# Changing a minibinder against RsfS

The target is ribosomal silencing factor RsfS from unclassified Gammaproteobacteria.

Target sequence: MQIRDNLNKILQFLADMKAENISYFNVEKLTNITDFMIIVSGRSETHTKALSRNLVDYCKKNKYRPKSVEGDQLGEWICIDFVDIVVHIMTPKVRDFYSIEDLWDISINKETR

Starting binder: NKITEKEYEELKKIIKEIIKKKKKELQEYGKKKGYPKSAVESLKILMEAIAEEIIEELKKELQ

Modelled complex:
């Protein structure tokens, strides 16, 4: 229940900060590493860094401190580990190269066709 | 919409091969670019989880 509150707050905050292509995956039943994985794009390395810093600051004010933040110096791919939620912030080039949501869309489209 | 056991096993093998290839490419490219190891491992776990979900959905299509 509290995890879903944090998930919804993070998703809304990223949308408010103009993050692009926001996707999330419930991985509770698939792995023990985390419960949700969020993947978003920033328009540039500068934007991904801003998204990361603003999100971390926002979450700290809401008593939801990350365990780690990695990749924020280069900004091509930033990973924020909140333990129960992992957030990946990528430039469009990096995200397109590893189009994970395409695999998920294949599964969904199979059922609708 | 129902598939045979042979078709299921073939599709399962194809999905596993695709995921294995994508994980290898991610690992190699991540080393070259210096991406965070934890991020690379997290995404590899997501790829495996998605693959298992697809395979479970295919299993429901068995005759």
């Amino acid at each position: 229940m509290q995890i879903r509150d944090n998930l919804n707050k993070i998703l809304q905050f990223l949308a408010d900060m103009k993050a692009e292509n926001i996707s999330y995956f419930n991985v509770e039943k698939l792995t023990n590493i985390t419960d949700f994985m969020i993947i978003v794009s920033g328009r540039s390395e500068t934007h991904t860094k801003a998204l990361s810093r603003n999100l971390v600051d926002y979450c700290k004010k809401n008593k939801y401190r990350p365990k780690s933040v990695e990749g924020d110096q280069l900004g091509e791919w930033i990973c924020i580990d909140f333990v129960d939620i992992v957030v990946h912030i990528m430039t469009p080039k990096v995200r397109d190269f590893y189009s994970i949501e395409d695999l998920w869309d294949i599964s969904i489209n199979k059922e609708t066709r | 919409n129902k598939i045979t056991e042979k078709e299921y096993e073939e599709l399962k093998k194809i999905i596993k091969e695709i995921i294995k290839k994508k994980k290898k490419e991610l690992q190699e490219y991540g080393k070259k670019k210096g991406y965070p190891k934890s991020a690379v491992e997290s995404l590899k776990i997501l790829m495996e989880a998605i693959a298992e979900e697809i395979i479970e959905e295919l299993k429901k299509e068995l005759q």

Every structure and binding outcome here is computed rather than measured.

1. Does changing the binder by E25I+L46V hurt binding? No, it is predicted to be essentially neutral, so the starting design remains the current lead. Binder Val46 keeps leucine's contacts with target Phe25, Met37 and Ile39 but no longer reaches Ile100, suggesting that this greasy patch tolerates a smaller hydrophobic residue. Binder position 25 makes no lasting contact either way.

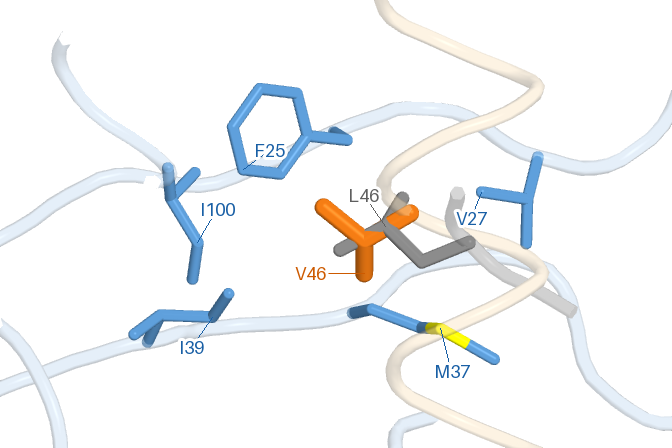
L46V beside target Phe25, Met37, Ile39 and Ile100, with the old side chain gray, the new one orange and target residues blue. Throughout, dashed lines are the polar contacts of just the one model drawn; the text follows the consensus of the predictions, so the two can differ.

2. How does I54Q+E57D change binding? It leaves predicted binding about as is, and the lead stays. Binder Asp57 touches target Ile108, whereas Glu57 sits near the like-charged target Glu111. Position 54 only grazes the target in either form. Any relief of charge repulsion brings no net gain.

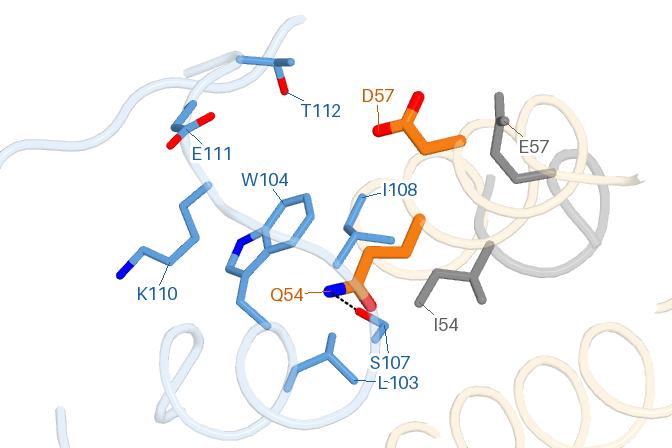
I54Q+E57D with target Leu103, Trp104, Ile108 and Glu111.

3. Does L46D+A49I+I50V+E57N make this a weaker binder? Yes, it is predicted to be weaker and is dropped. The model cannot place this variant reliably, so its contacts are unknown. A likely culprit is Asp46, which puts a charge where leucine meets hydrophobic target Phe25, Met37, Ile39 and Ile100, though the other changes may contribute.

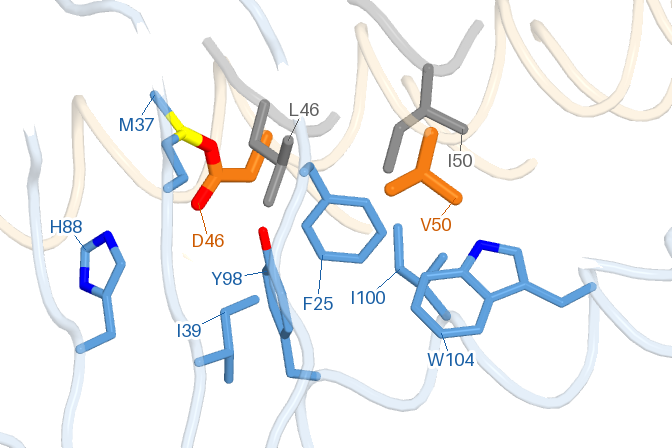
L46D+I50V with target Phe25, Met37, Ile39, Ile100 and Trp104.

4. What would you expect from I19L+I54T? Expect roughly unchanged binding, with no new lead. On the binder's first helix, Ile19 rests against target Leu103, while Leu19 only brushes it. Thr54, on the second helix, stays as peripheral as the isoleucine it replaces. These light contacts seem forgiving.

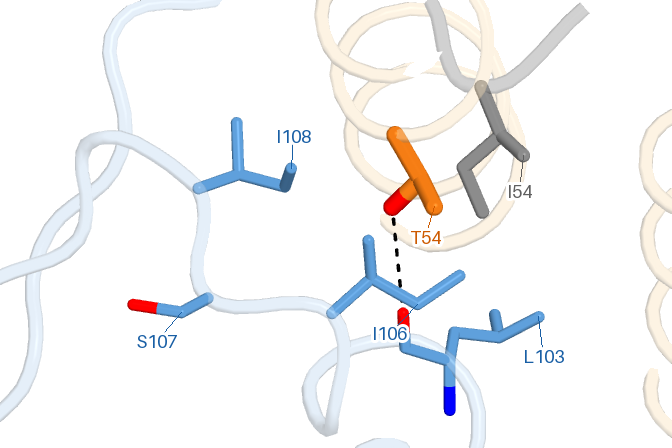
I54T with target Leu103, Ile106, Ser107 and Ile108.

5. If the current lead acquires K21R+I54T, which way does binding move? Probably nowhere: the prediction stays flat and neither change is kept. Binder position 21 has no stable contact as lysine or arginine. Thr54 now leans on target Ile106, with no evident benefit.

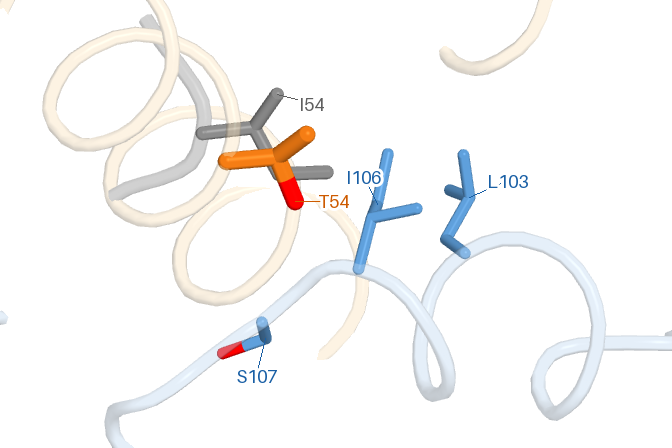
I54T with target Leu103, Ile106 and Ser107.

6. Before Y29F+Y35G goes on an order sheet, does it hurt binding? Yes, predicted binding suffers, and the lead holds. The variant's placement is uncertain. In the lead, Tyr29 lies against target Phe97 and Tyr98, while Tyr35 in the binder's loop hydrogen-bonds to target Glu76 and touches Trp77. Glycine removes that side chain and may loosen the loop, making it the likelier cause.

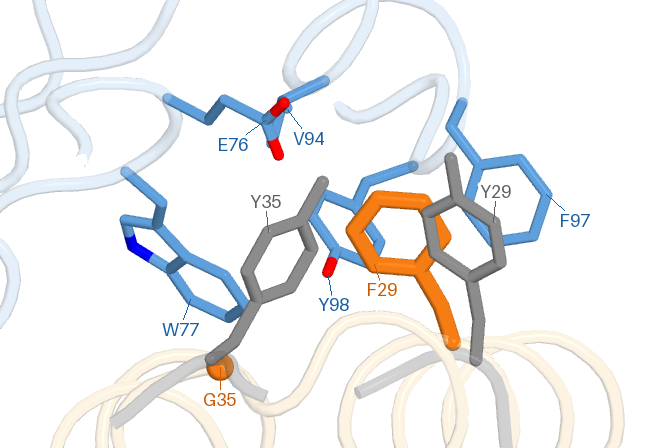
Y29F+Y35G with target Glu76, Trp77, Phe97 and Tyr98.

7. What does I19W+L46E do? It erodes predicted binding and is discarded. No dependable binding arrangement emerges. As with aspartate, glutamate at binder position 46 probably pays a penalty for shedding water against a hydrophobic surface. The bulky Trp19 could also crowd target Leu103.

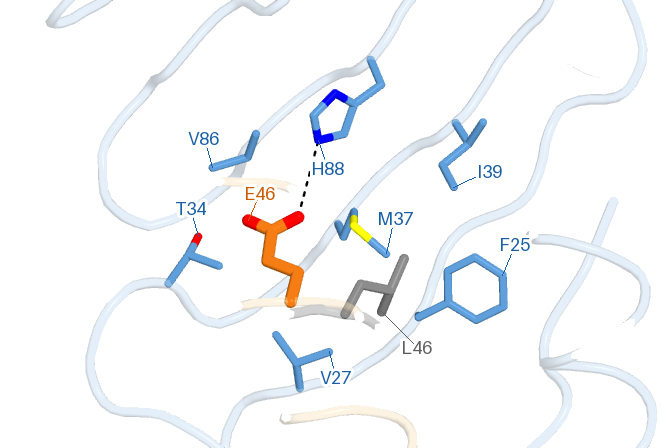
L46E with target Phe25, Met37, Ile39 and Val86.

8. Is the binder weaker with I18T+L43F? It is predicted to be stronger, in fact, and becomes the current lead. On the second helix, Phe43 keeps leucine's contacts with target Trp77, Met90, Tyr98 and Ile100 and adds His88. Its ring plausibly fills this aromatic-rich pocket better. Binder Thr18 also gains a contact, with target Leu103, so the credit cannot be assigned to either alone.

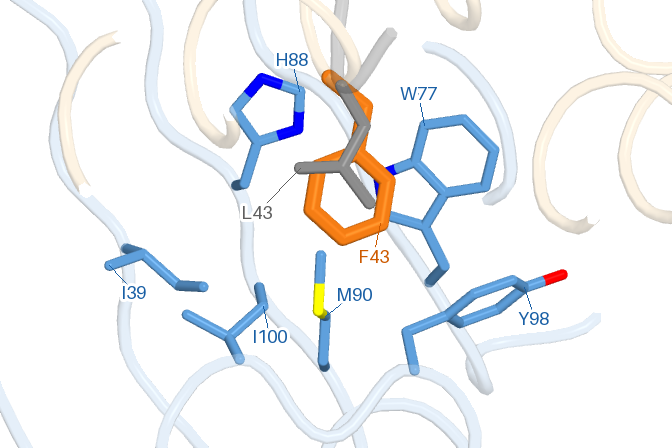
L43F with target Trp77, His88, Met90, Tyr98 and Ile100.

9. What should you expect if K21R+Y29S+E53M is applied? Expect stronger binding, probably; all three carry forward. Binder Ser29 gives up tyrosine's contacts with target Glu76 and Trp77 but hydrogen-bonds to Tyr98. Binder Met53 offers target Phe25 a greasier partner than glutamate, while Arg21 stays off the interface. Elsewhere, binder Lys22 gains a salt bridge to target Asp102. Any of these new interactions could help.

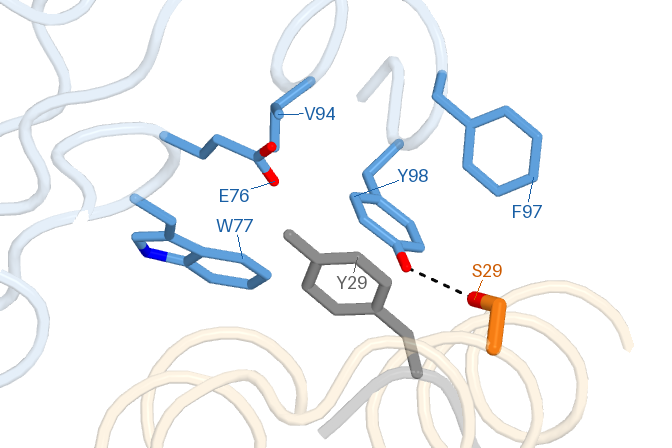
Y29S with target Glu76, Trp77, Phe97 and Tyr98.

10. Suppose the current lead takes on L26H+F43L: where does binding go? Sharply downward in the prediction, so the lead stands. The variant cannot be positioned with confidence. Leu43 undoes the aromatic substitution, and His26 puts a more polar group where leucine meets target Trp77 and Tyr98. Because the starting design accommodates Leu43, histidine probably adds to the damage.

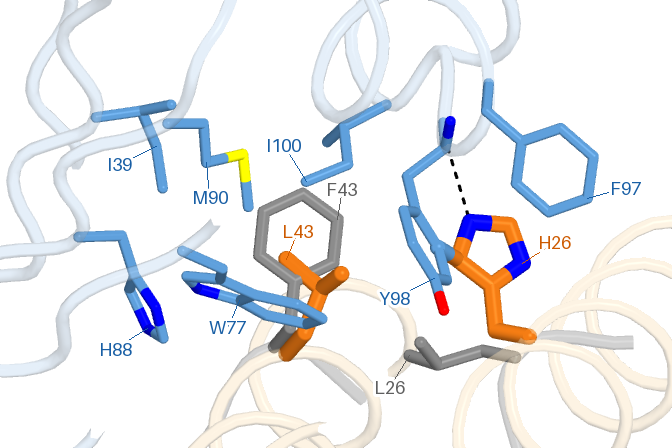
L26H+F43L with target Trp77, His88, Met90 and Tyr98.

11. Does L26V+G30F+I45T+I50W hurt binding? Yes, predicted binding suffers badly, and nothing is kept. The binder shifts: its Val26 loses target Trp77, its Thr45 loses target Ile33, and its Trp50 loses target Leu103 and Trp104 while reaching Ile39. Binder Phe30 does meet target Trp77 and Tyr98. The two large new side chains may push the helices out of their earlier fit.

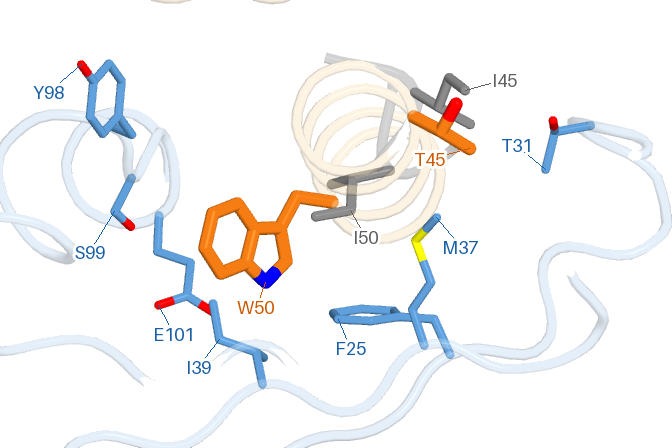
I45T+I50W with target Phe25, Thr31, Met37 and Ile39.

12. How does A39L+L46V+A49W affect binding? It lowers predicted binding, leaving the lead in place. Binder Leu39 and Val46 keep their predecessors' partners. Trp49 adds contacts with target Phe25 and Asn26, including a hydrogen bond to the latter's backbone, but binder Ile50 loses target Trp104 and binder Met53 loses target Phe25. The tryptophan may gain its contacts at its neighbors' expense.

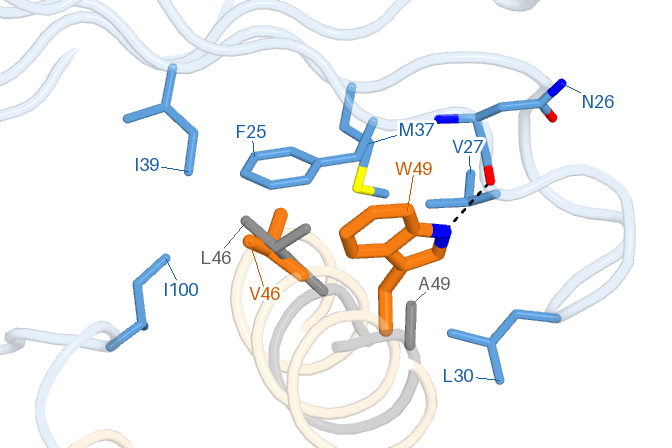
L46V+A49W with target Phe25, Asn26, Val27 and Leu30.

13. Would S29Q+L46I+I50F give a weaker binder? Yes, a far weaker one by prediction, and it is set aside. Binder Gln29 loses serine's hydrogen bond to target Tyr98, and binder Tyr35 loses its hold on target Glu76. Ile46 and Phe50 retain the same target partners, though their shapes may fit less well. The contacts do not fully explain so large a drop.

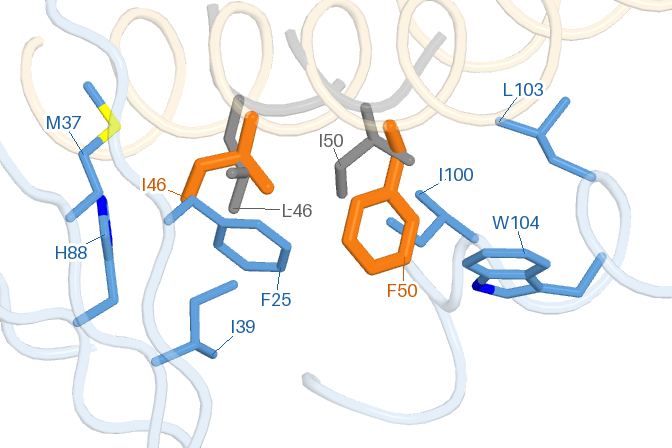
L46I+I50F with target Phe25, Met37, Ile39, Leu103 and Trp104.

14. What would you expect of G30V+S38E? Expect weaker binding, likely, so the lead is unchanged. Near the start of the binder's second helix, Ser38 hydrogen-bonds to target Glu70. Glutamate loses that bond and brings a negative charge close to target Glu70 and Asp81, which suggests repulsion. Binder Val30 makes no consistent contact.

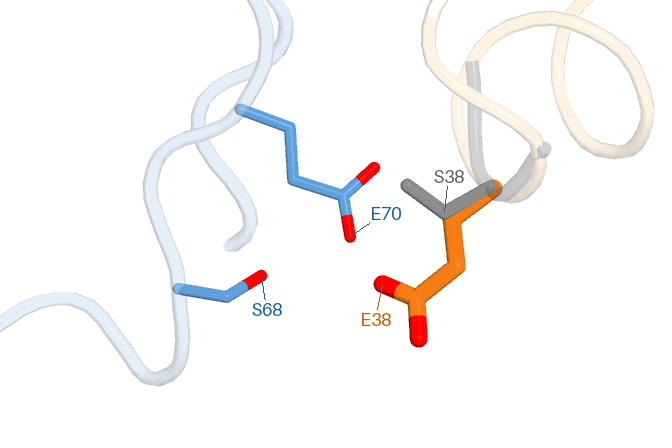
S38E with target Ser68 and Glu70.

15. If the current lead acquires I15V+K37E+S38K+V40I, which direction does binding move? Upward, the model predicts, and this variant takes the lead. Binder Lys38 forms a salt bridge with target Asp81 and a hydrogen bond to Ser68, despite the nearby target Lys67. Binder Val15, Glu37 and Ile40 make little or no contact. Matching the acidic patch with a positive charge is a plausible explanation, though it is not tested alone.

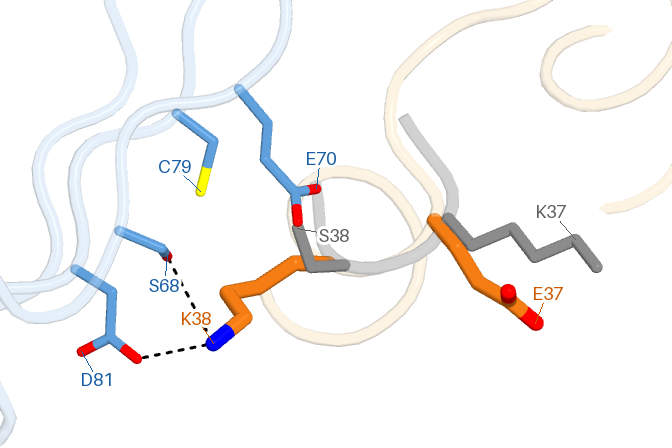
K37E+S38K with target Ser68, Glu70 and Asp81.

16. Before ordering E25L+A39L, should you worry that it hurts binding? No, it is predicted to help, and both changes join the lead. Binder Leu39 keeps alanine's contacts with target Trp77 and Cys79 and extends to Ile78. Binder Leu25 replaces a charged side chain against target Phe97. Both plausibly improve hydrophobic packing, which hints that Leu39 is not the problem in variant 12.

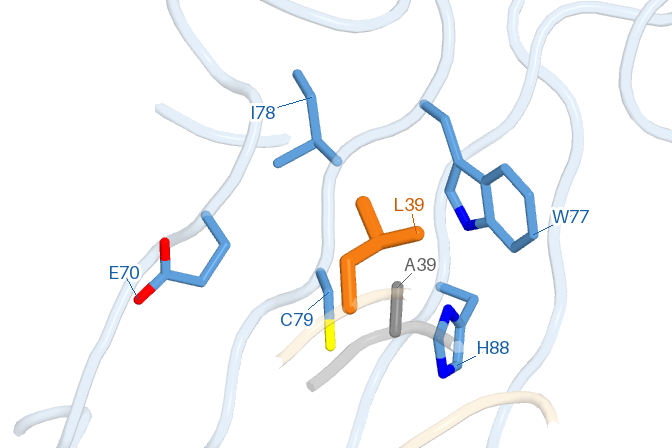
A39L with target Trp77, Ile78 and Cys79.

17. Briefly, how does S29T+I54R change binding? Predicted binding stays about the same, and so does the lead. Binder Thr29 preserves the hydrogen bond to target Tyr98 and touches Phe97. Binder Arg54 hydrogen-bonds to the backbone of target Leu103 and Ile106. Meanwhile, binder Lys22 and Met47 lose contact with target Leu103 and Ile100 respectively, perhaps offsetting the gains.

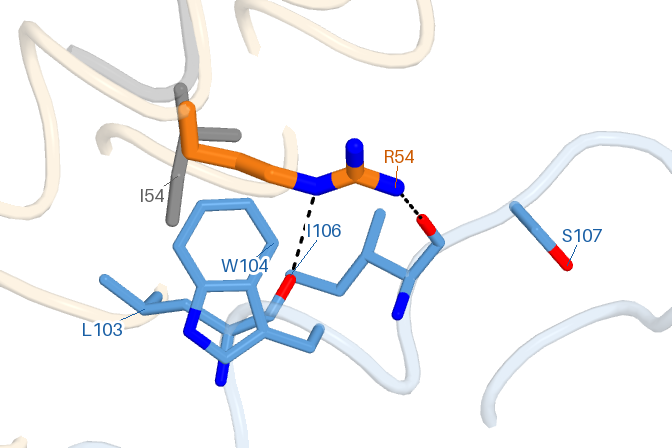
I54R with target Leu103, Trp104, Ile106 and Ser107.

The best design is variant 16, with a confidently modelled interface and far better predicted binding than the start. It carries I15V+T18 in place of the original Ile15 and Ile18, along with K21R+E25L+Y29S+K37E+S38K+A39L+V40I+L43F+E53M.

Final binder: NKITEKEYEELKKIVKETIKRKKKLLQESGKKKGYPEKLIESFKILMEAIAEMIIEELKKELQ

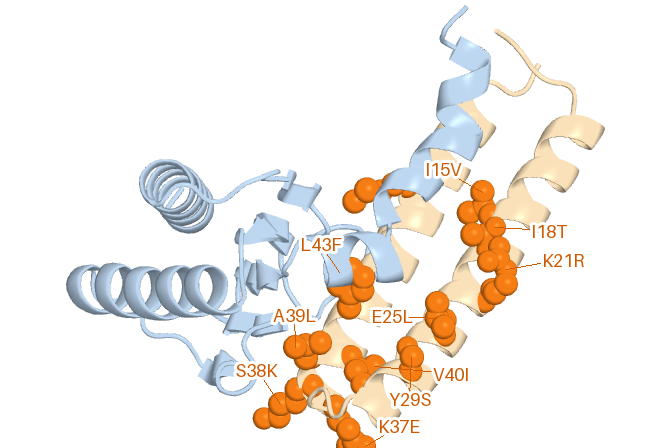
The whole final complex, with the target pale blue, the binder pale orange and side chains that differ from the start as orange spheres.

The predictions favor a hydrophobic face on the binder's second helix, although changes always come in groups and individual roles are inferred. Phe43 suits the pocket of target Trp77, His88, Met90 and Ile100. Position 46 takes leucine against target Phe25, Met37 and Ile39, with valine tolerated in one variant. Binder Leu39, Ile45, Ile50 and Met53 extend that face, with a small alanine at 49.

On the first helix and loop, the models favor leucines at 25 and 26 against the target's aromatic rings, serine or threonine at 29 to hydrogen-bond with target Tyr98, and Tyr35 beside target Glu76 and Trp77. At binder position 38, lysine appears to suit the acidic surroundings, although the final model shows it resting on target Glu70 without the Asp81 salt bridge. Position 54 is permissive.

The predictions disfavor variants with acidic residues at binder positions 38 or 46, large aromatics at 49 or 50, or replacements for Leu26 or Tyr35. New contacts seem to bring little when they displace existing ones.